The binder covers a surface made mostly of β-strands and their adjoining loops on the [ribosomal protein bS18]-alanine N-acetyltransferase from Propionibacteriales. Small nonpolar patches lie among acidic and basic side chains there. All structures and outcomes described here are computed, and none is measured.

Target sequence: MIRIRPASSEDLAVLRALETACFGRDAWGEEAIEGELAGVPATRCVLTAEDPEAAGDPCDVIVGYASLLAVDATADVQRIAVRPDRRREGIGQLLLDALLETARERGCAEALLEVRDDNTAAIAMYEAVGFAEIARRRGYYHGCVDARVLRLAPV

Starting design, a minibinder of 67 residues: KHVSKADIERFNELERMLKIEQDKLQMLIDAGAEKYAVEVEETYKEIYEIQKQIRRIREKNALLQLQ

A model of the two together, with the target as the first chain:
């Protein structure tokens, strides 16, 4: 059973490793992750996904994480990351649902996110919960891949 | 606990830019949203980016007020 819990500074090393595994050259560095945590709980929500039955190694317990910024009734989904070898198990959906629940609790009227145009699995997941494209940033990812801006309203 | 002068000035600049882009969007839609579809899309993109920056400044101010 996957458990969703708030992240803390103790998770920083694992979150950094997860960023590298998921995003390569687009990975956030330590300062960016610390920035997300610094806004918790006032303006941000950072959650981890844990699998307590992950084999052997305690650092393998964290299988994903997500981050949300909530300001002025708008939630920005900053990040959803799932360990590559644990995808297609519904972990991304669990993280997204938890972020959207937080957005509702904080009174947000809408949620926004940016996603690579070639990330068809993530786009399908977002569209299934009702996100729709409102804009594109042409060639945003290294001049080659568009960023799609998706919006969910109401949350 | 002070909102910096630079942040106030940047916020005011962003609000002015937002109004310009919102007015431009309305002009493009009035002139023909289908005919000017590319320009409409670019203007939505600019509005999104400006609003995102405004939210970042507002977050900073909100955190300062909670100390």
């Amino acid at each position: 059973m996957i458990r969703i819990r708030p992240a803390s500074s103790e998770d920083l090393a694992v979150l950094r490793a997860l960023e590298t595994a998921c995003f390569g050259r687009d990975a956030w560095g330590e300062e960016a992750i610390e920035g997300e945590l610094a806004g918790v709980p006032a303006t941000r929500c950072v959650l981890t996904a844990e699998d307590p039955e992950a084999a052997g190694d305690p650092c393998d317990v964290i299988v994903g994480y997500a981050s949300l910024l909530a300001v002025d009734a708008t939630a920005d989904v900053q990040r959803i990351a799932v360990r590559p070898d644990r995808r297609r198990e519904g972990i991304g959906q669990l993280l997204l649902d938890a972020l959207l629940e937080t957005a509702r609790e904080r009174g947000c009227a809408e949620a926004l996110l940016e996603v690579r145009d070639d990330n068809t699995a993530a786009i399908a997941m977002y569209e299934a919960v009702g996100f729709a494209e409102i804009a594109r940033r042409r060639g945003y990812y290294h001049g080659c891949v568009d960023a799609r801006v998706l919006r969910l309203a109401p949350v | 606990k002070h909102v910096s002068k630079a942040d106030i000035e940047r916020f005011n600049e962003l609000e002015r830019m937002l109004k310009i882009e919102q007015d431009k969007l309305q002009m493009l839609i009035d002139a023909g949203a289908e005919k000017y579809a590319v320009e409409v899309e670019e203007t939505y993109k600019e509005i999104y980016e400006i609003q995102k920056q405004i939210r970042r400044i507002r977050e900073k101010n909100a955190l300062l007020q909670l100390q």

The binder lays its second helix across this surface. The early turns face the target's Arg137 and Arg138, the middle passes over Leu112, Glu114 and Val149, and the later turns reach Asp76, Val71, Arg44 and Thr43. Each variant is made from and compared with the working design, meaning the best design so far.

## Variant 1: Arg55Lys

Arg55Lys ranks lower than the starting design. The binder's Arg55 rests against target Val71 and Thr74 and forms a salt bridge with Asp76, whereas the lysine variant cannot be placed reliably. Since the positive charge is retained, the result suggests that arginine's reach or its flat guanidinium group matters.

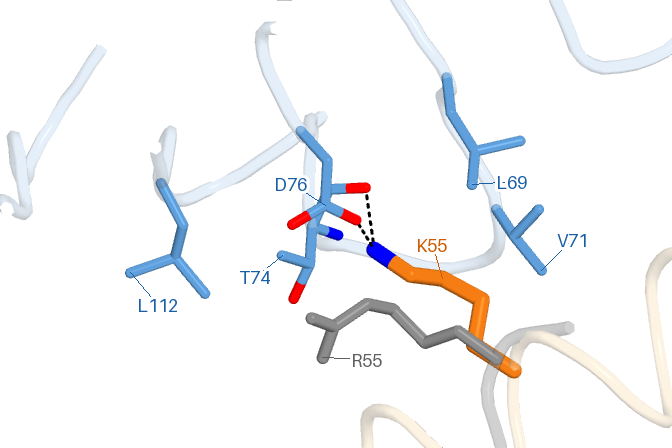
Arg55Lys beside target Val71, Thr74 and Asp76, with the old side chain in gray, the new one in orange and target residues in blue. Only one of the repeated predictions is pictured each time, with dashes for its possible hydrogen bonds; the description keeps to bonds found in a majority of the models.

## Variant 2: Glu59Asp

With Glu59Asp, computed binding goes down. The binder's Glu59 hydrogen-bonds to target Thr43, pairs with Arg44, and lies against Thr43, Leu69 and Val71. The variant's binding geometry is uncertain, but aspartate, one methylene shorter, may be unable to reach all these partners at once.

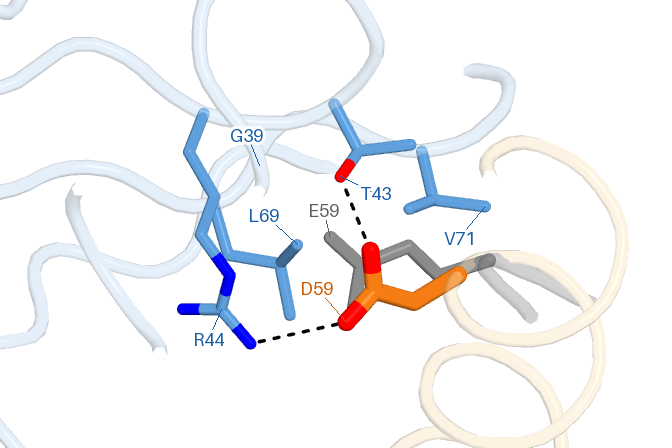
Glu59Asp with target Thr43, Arg44, Leu69 and Val71.

## Variant 3: Arg55Ser/Leu63Gly

Arg55Ser/Leu63Gly is a far poorer predicted binder, and no dependable model of its complex emerges. Serine presumably cannot replace arginine's bridge to target Asp76. Glycine removes the side chain that meets target Thr43 and also tends to loosen helices. The cost cannot be divided between the two mutations.

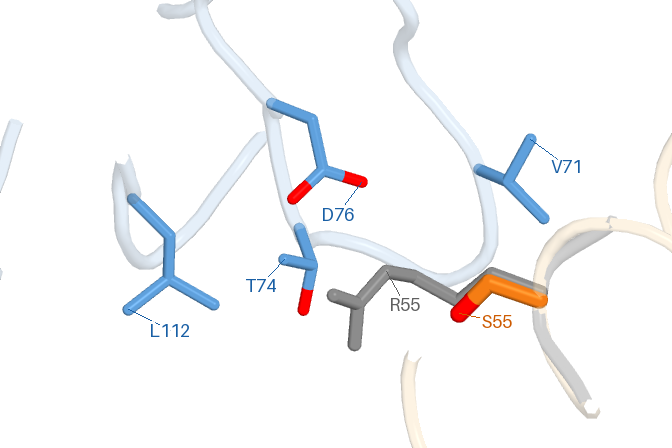
Arg55Ser, overlaid on the working design's pose, near target Val71, Thr74 and Asp76.

## Variant 4: Tyr48Glu/Arg55Leu

Tyr48Glu/Arg55Leu underperforms in silico. The binder's Tyr48 covers target Leu112, Glu114 and Val149 and hydrogen-bonds to Glu114. The variant's placement is unresolved, but glutamate would bring a negative charge toward that same acid, and leucine cannot form a salt bridge with target Asp76. Either mutation, or both, could be responsible.

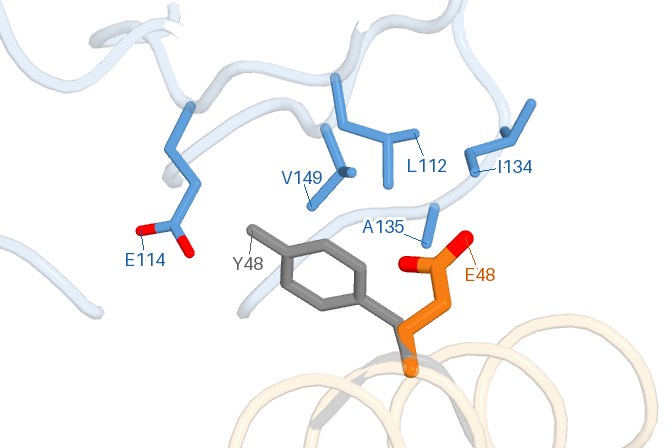
Tyr48Glu, overlaid on the working design's pose, near target Leu112, Glu114 and Val149.

## Variant 5: Tyr48Val

Tyr48Val is predicted to diminish binding. The model gives no trustworthy contacts for valine. A short, β-branched side chain probably cannot span target Leu112 and Val149 as the aromatic ring does, and it is also less suited to a helix.

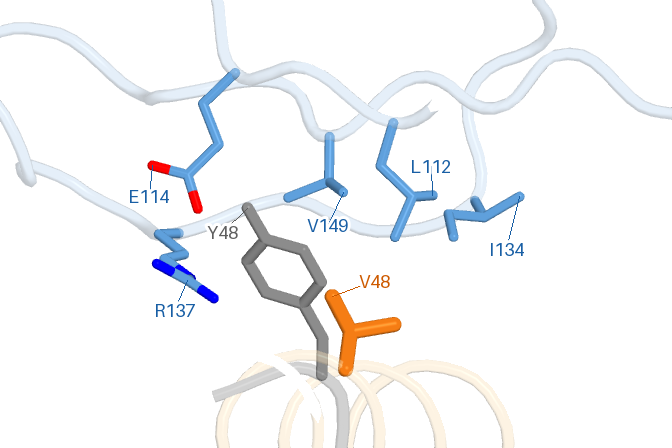
Tyr48Val opposite target Leu112, Glu114 and Val149.

## Variant 6: Tyr44Ala

Tyr44Ala ranks higher and becomes the working design. The binder's Tyr44 only grazes target Ile134, and alanine makes similarly faint contact with Ile134 and Ala135. Elsewhere, binder Glu49 stops packing against target Arg137. The large ring appears dispensable, but these contacts do not explain the gain.

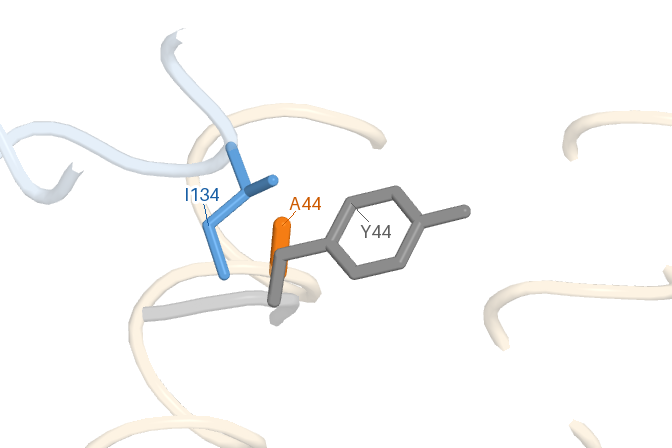
Tyr44Ala next to target Ile134.

## Variant 7: Glu59Trp

Computed binding goes down sharply with Glu59Trp. Tryptophan lacks the carboxylate that engages target Thr43 and Arg44, and its bulk may be hard to fit beside Leu69 and Val71. This remains an inference, because the variant has no well-defined position on the target.

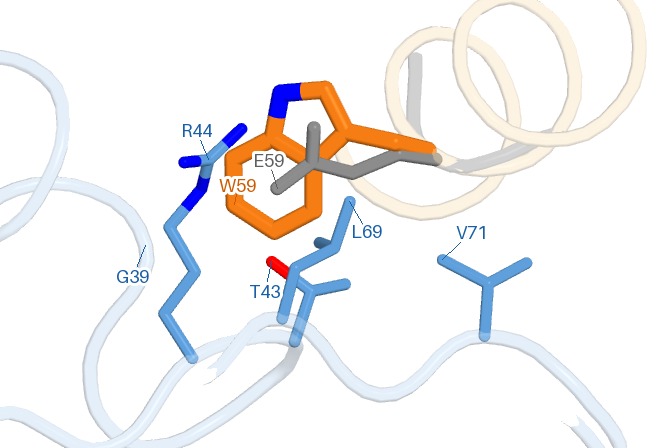
Glu59Trp, overlaid on the working design's pose, with target Thr43, Arg44, Leu69 and Val71.

## Variant 8: Arg55Tyr

Arg55Tyr ranks far lower. In the working design, Arg55 lies against target Thr74 and pairs with Asp76, while the tyrosine complex is too uncertain to interpret. A large, flat side chain without the positive charge seems to be no substitute for arginine.

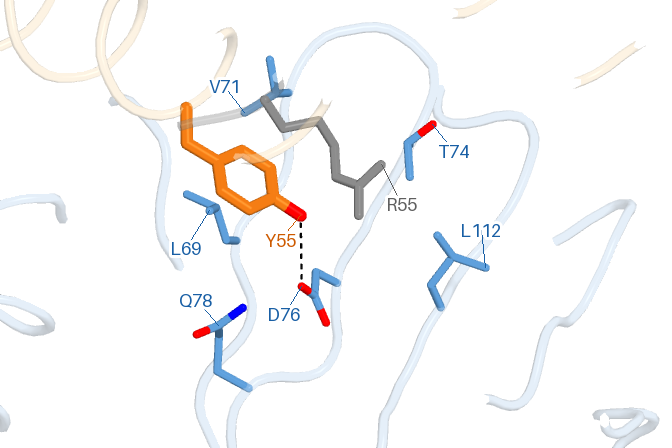
Arg55Tyr among target Val71, Thr74, Asp76 and Gln78.

## Variant 9: Ala62Ile

Ala62Ile is predicted to boost binding and is carried forward. Alanine scarcely reaches target Thr43, whereas isoleucine packs against it. Binder Arg55 also regains contact with target Val71. The larger nonpolar side chain plausibly helps by covering more of the threonine at this end of the interface.

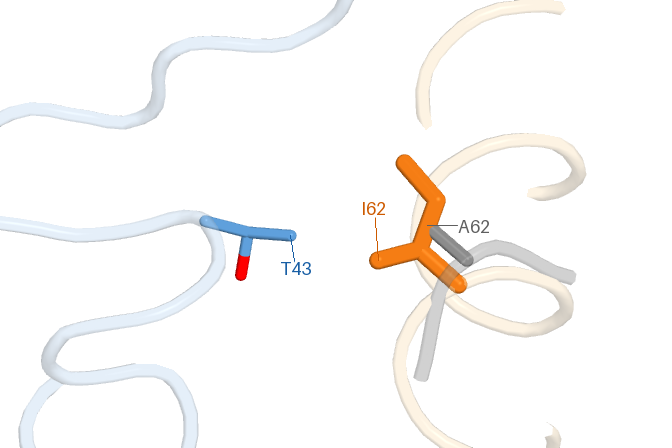
Ala62Ile beside target Thr43.

## Variant 10: Lys45Phe

Lys45Phe outperforms the working design in silico and is kept. Lysine leans only on target Arg137, but phenylalanine contacts Ala135, Arg136, Arg137, Tyr140, Ala147 and Val149. The ring probably fills a largely nonpolar patch that lysine leaves unused, and it removes a positive charge from beside an arginine.

Neighboring contacts shift too. Binder Ala44 settles against target Ala135, and binder Glu46 replaces Glu49 as the salt-bridge partner of target Arg137. Binder Glu41 comes close to the like charge of target Glu133.

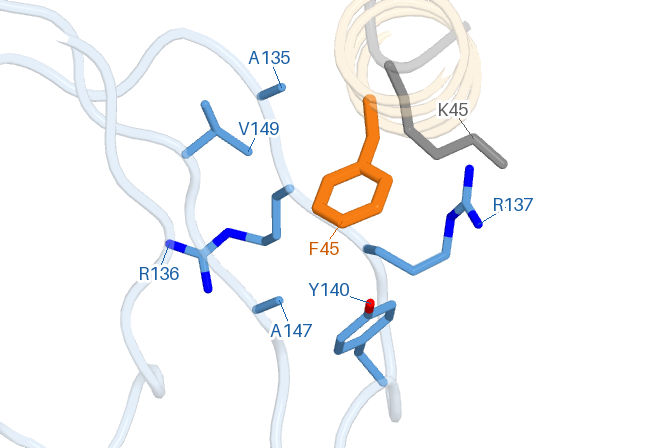
Lys45Phe with target Ala135, Arg136, Arg137, Tyr140, Ala147 and Val149.

## Variant 11: Lys52Arg

Lys52Arg leaves computed binding about the same, so lysine stays. Both side chains form a salt bridge with target Glu114. In contrast to binder position 55, this site shows no evident preference between the two basic residues.

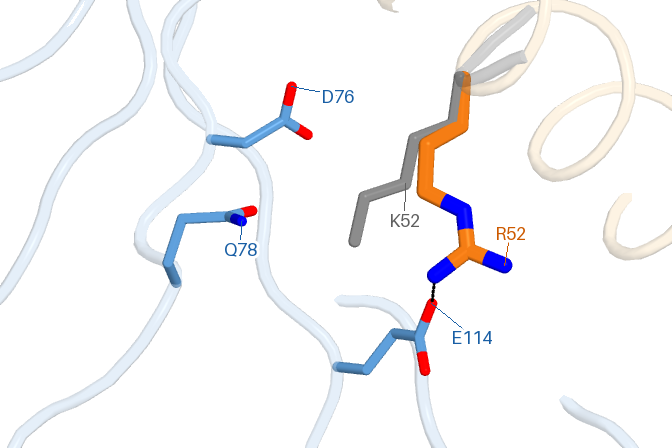
Lys52Arg near target Asp76, Gln78 and Glu114.

## Variant 12: Glu59Leu

Glu59Leu gives a poorer predicted binder. Leucine fits against target Thr43, Leu69 and Val71, but gives up the hydrogen bond to Thr43 and the salt bridge to Arg44. Binder Ile62 and Leu63 also lose their packing against Thr43. Although binder Arg56 no longer sits close to the like-charged target Arg44, that relief and the nonpolar contacts apparently fail to make up the losses.

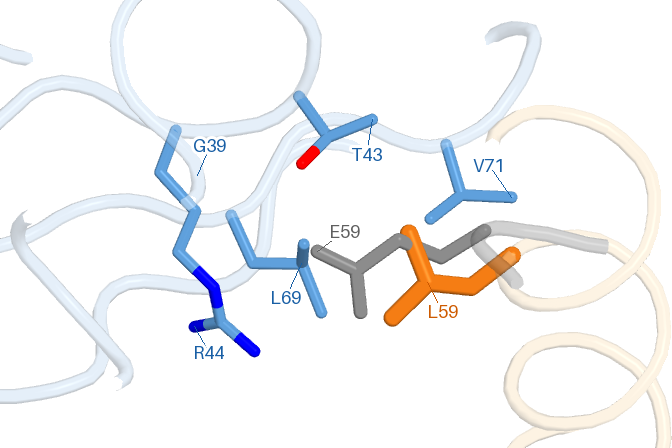
Glu59Leu facing target Thr43, Arg44, Leu69 and Val71.

## Variant 13: Val38Thr

Val38Thr ranks about level with the working design and is not adopted. Valine only brushes target Arg138, and threonine makes no consistent contact with the target. An exchange between similarly shaped residues at the rim probably has little to disturb.

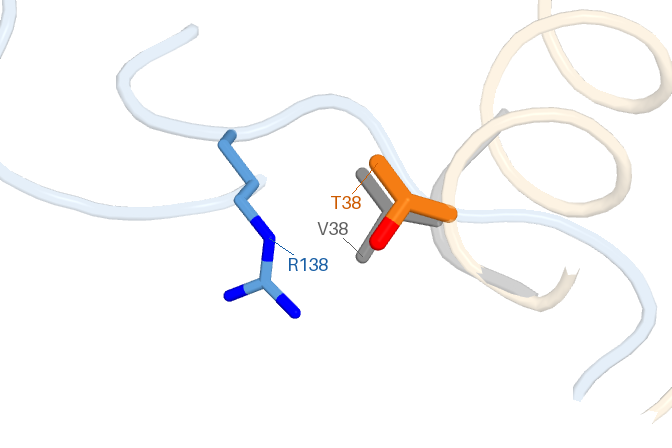
Val38Thr near target Arg138.

## Variant 14: Arg55Pro/Ile62Val

Arg55Pro/Ile62Val is predicted to diminish binding greatly. Proline loses the salt bridge to target Asp76 and only skims Leu69, Val71 and Asp72, while valine preserves contact with target Thr43. Binder Glu59 picks up contact with target Val71, and binder Glu41 is no longer close to target Glu133.

Proline is the likelier cause, given its tendency to break helices and the earlier results at position 55, but neither mutation is tested alone.

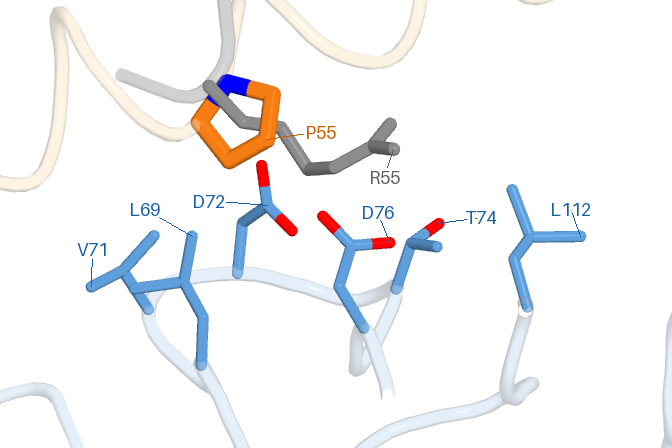
Arg55Pro with target Leu69, Val71, Asp72 and Asp76.

## Variant 15: Tyr48Phe

With Tyr48Phe, computed binding is essentially unchanged, and tyrosine is retained. Phenylalanine still covers target Leu112 and Val149 but loses the hydrogen bond and packing with Glu114. That target residue also loses its salt bridge to binder Lys52 and gains contact with binder Phe45. Taken with Tyr48Val, this suggests that the ring matters more than the hydroxyl.

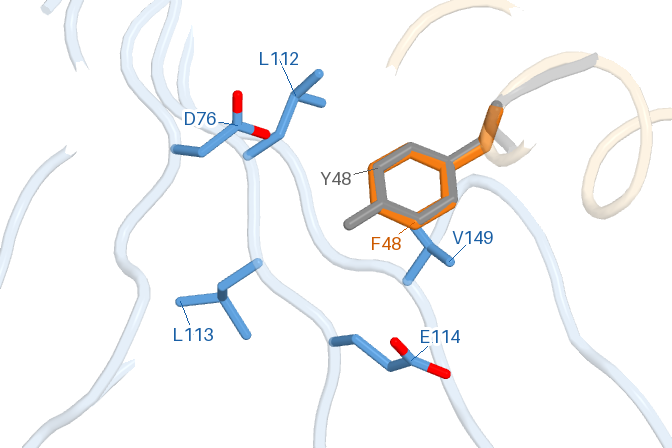
Tyr48Phe against target Leu112, Glu114 and Val149.

## Variant 16: Glu41Ala/Arg56Leu

Glu41Ala/Arg56Leu is a better predicted binder, and both mutations are kept. Alanine gives up a salt bridge with target Arg138 but removes the charge near Glu133. It stays packed against target Arg136 and adds a backbone-to-backbone hydrogen bond with it. Leucine removes the positive charge beside target Arg44, touching that residue and Leu69 only lightly.

Binder Glu42 now lies against target Arg137 and hydrogen-bonds to the backbone of Arg138. Binder Lys52 trades its bridge with target Glu114 for packing against Asp76, and binder Glu49 is no longer close to Glu114. Reduced repulsion and the new hydrogen bonds could explain the gain, although neither mutation can be credited separately.

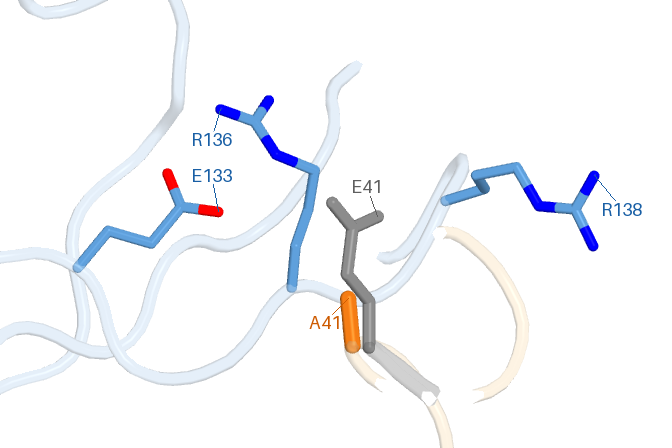
Glu41Ala with target Glu133, Arg136 and Arg138.

## The resulting design

The best design is variant 16, which carries Glu41Ala/Tyr44Ala/Lys45Phe/Arg56Leu/Ala62Ile. It ranks far higher than the start, and its interface is predicted with confidence.

Final sequence: KHVSKADIERFNELERMLKIEQDKLQMLIDAGAEKYAVEVAETAFEIYEIQKQIRLIREKNILLQLQ

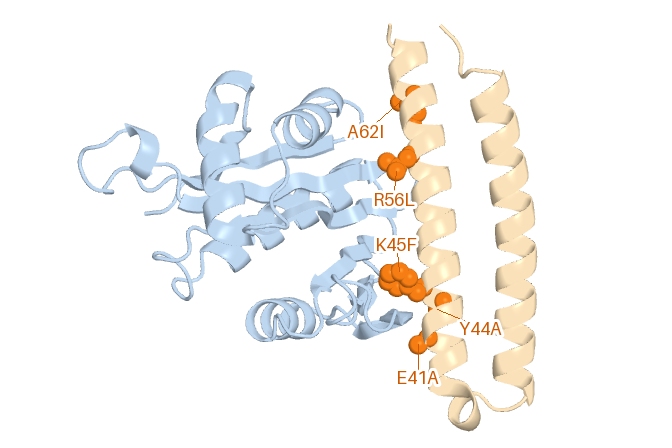
The whole final complex, with the target in pale blue, the binder in pale orange and the side chains that differ from the start as orange spheres.

## What the target asks of a binder

The predictions favor a helix that presents two aromatic rings and two well-matched charges. Binder Phe45 occupies the patch around target Ala135, Tyr140 and Ala147, and tyrosine or phenylalanine at position 48 covers target Leu112 and Val149. Binder Arg55 pairs with target Asp76, and binder Glu59 engages target Thr43 and Arg44. At both charged positions, even a replacement of the same charge ranks lower.

Around this core, the models favor isoleucine at binder position 62, alanine at 44, and the combination of alanine at 41 with leucine at 56. Position 52 accepts lysine or arginine, and position 38 valine or threonine. The predictions argue against replacing Arg55 or Glu59 or removing the ring at position 48. More tentatively, they argue against placing like charges beside the target's Arg44 and Glu133.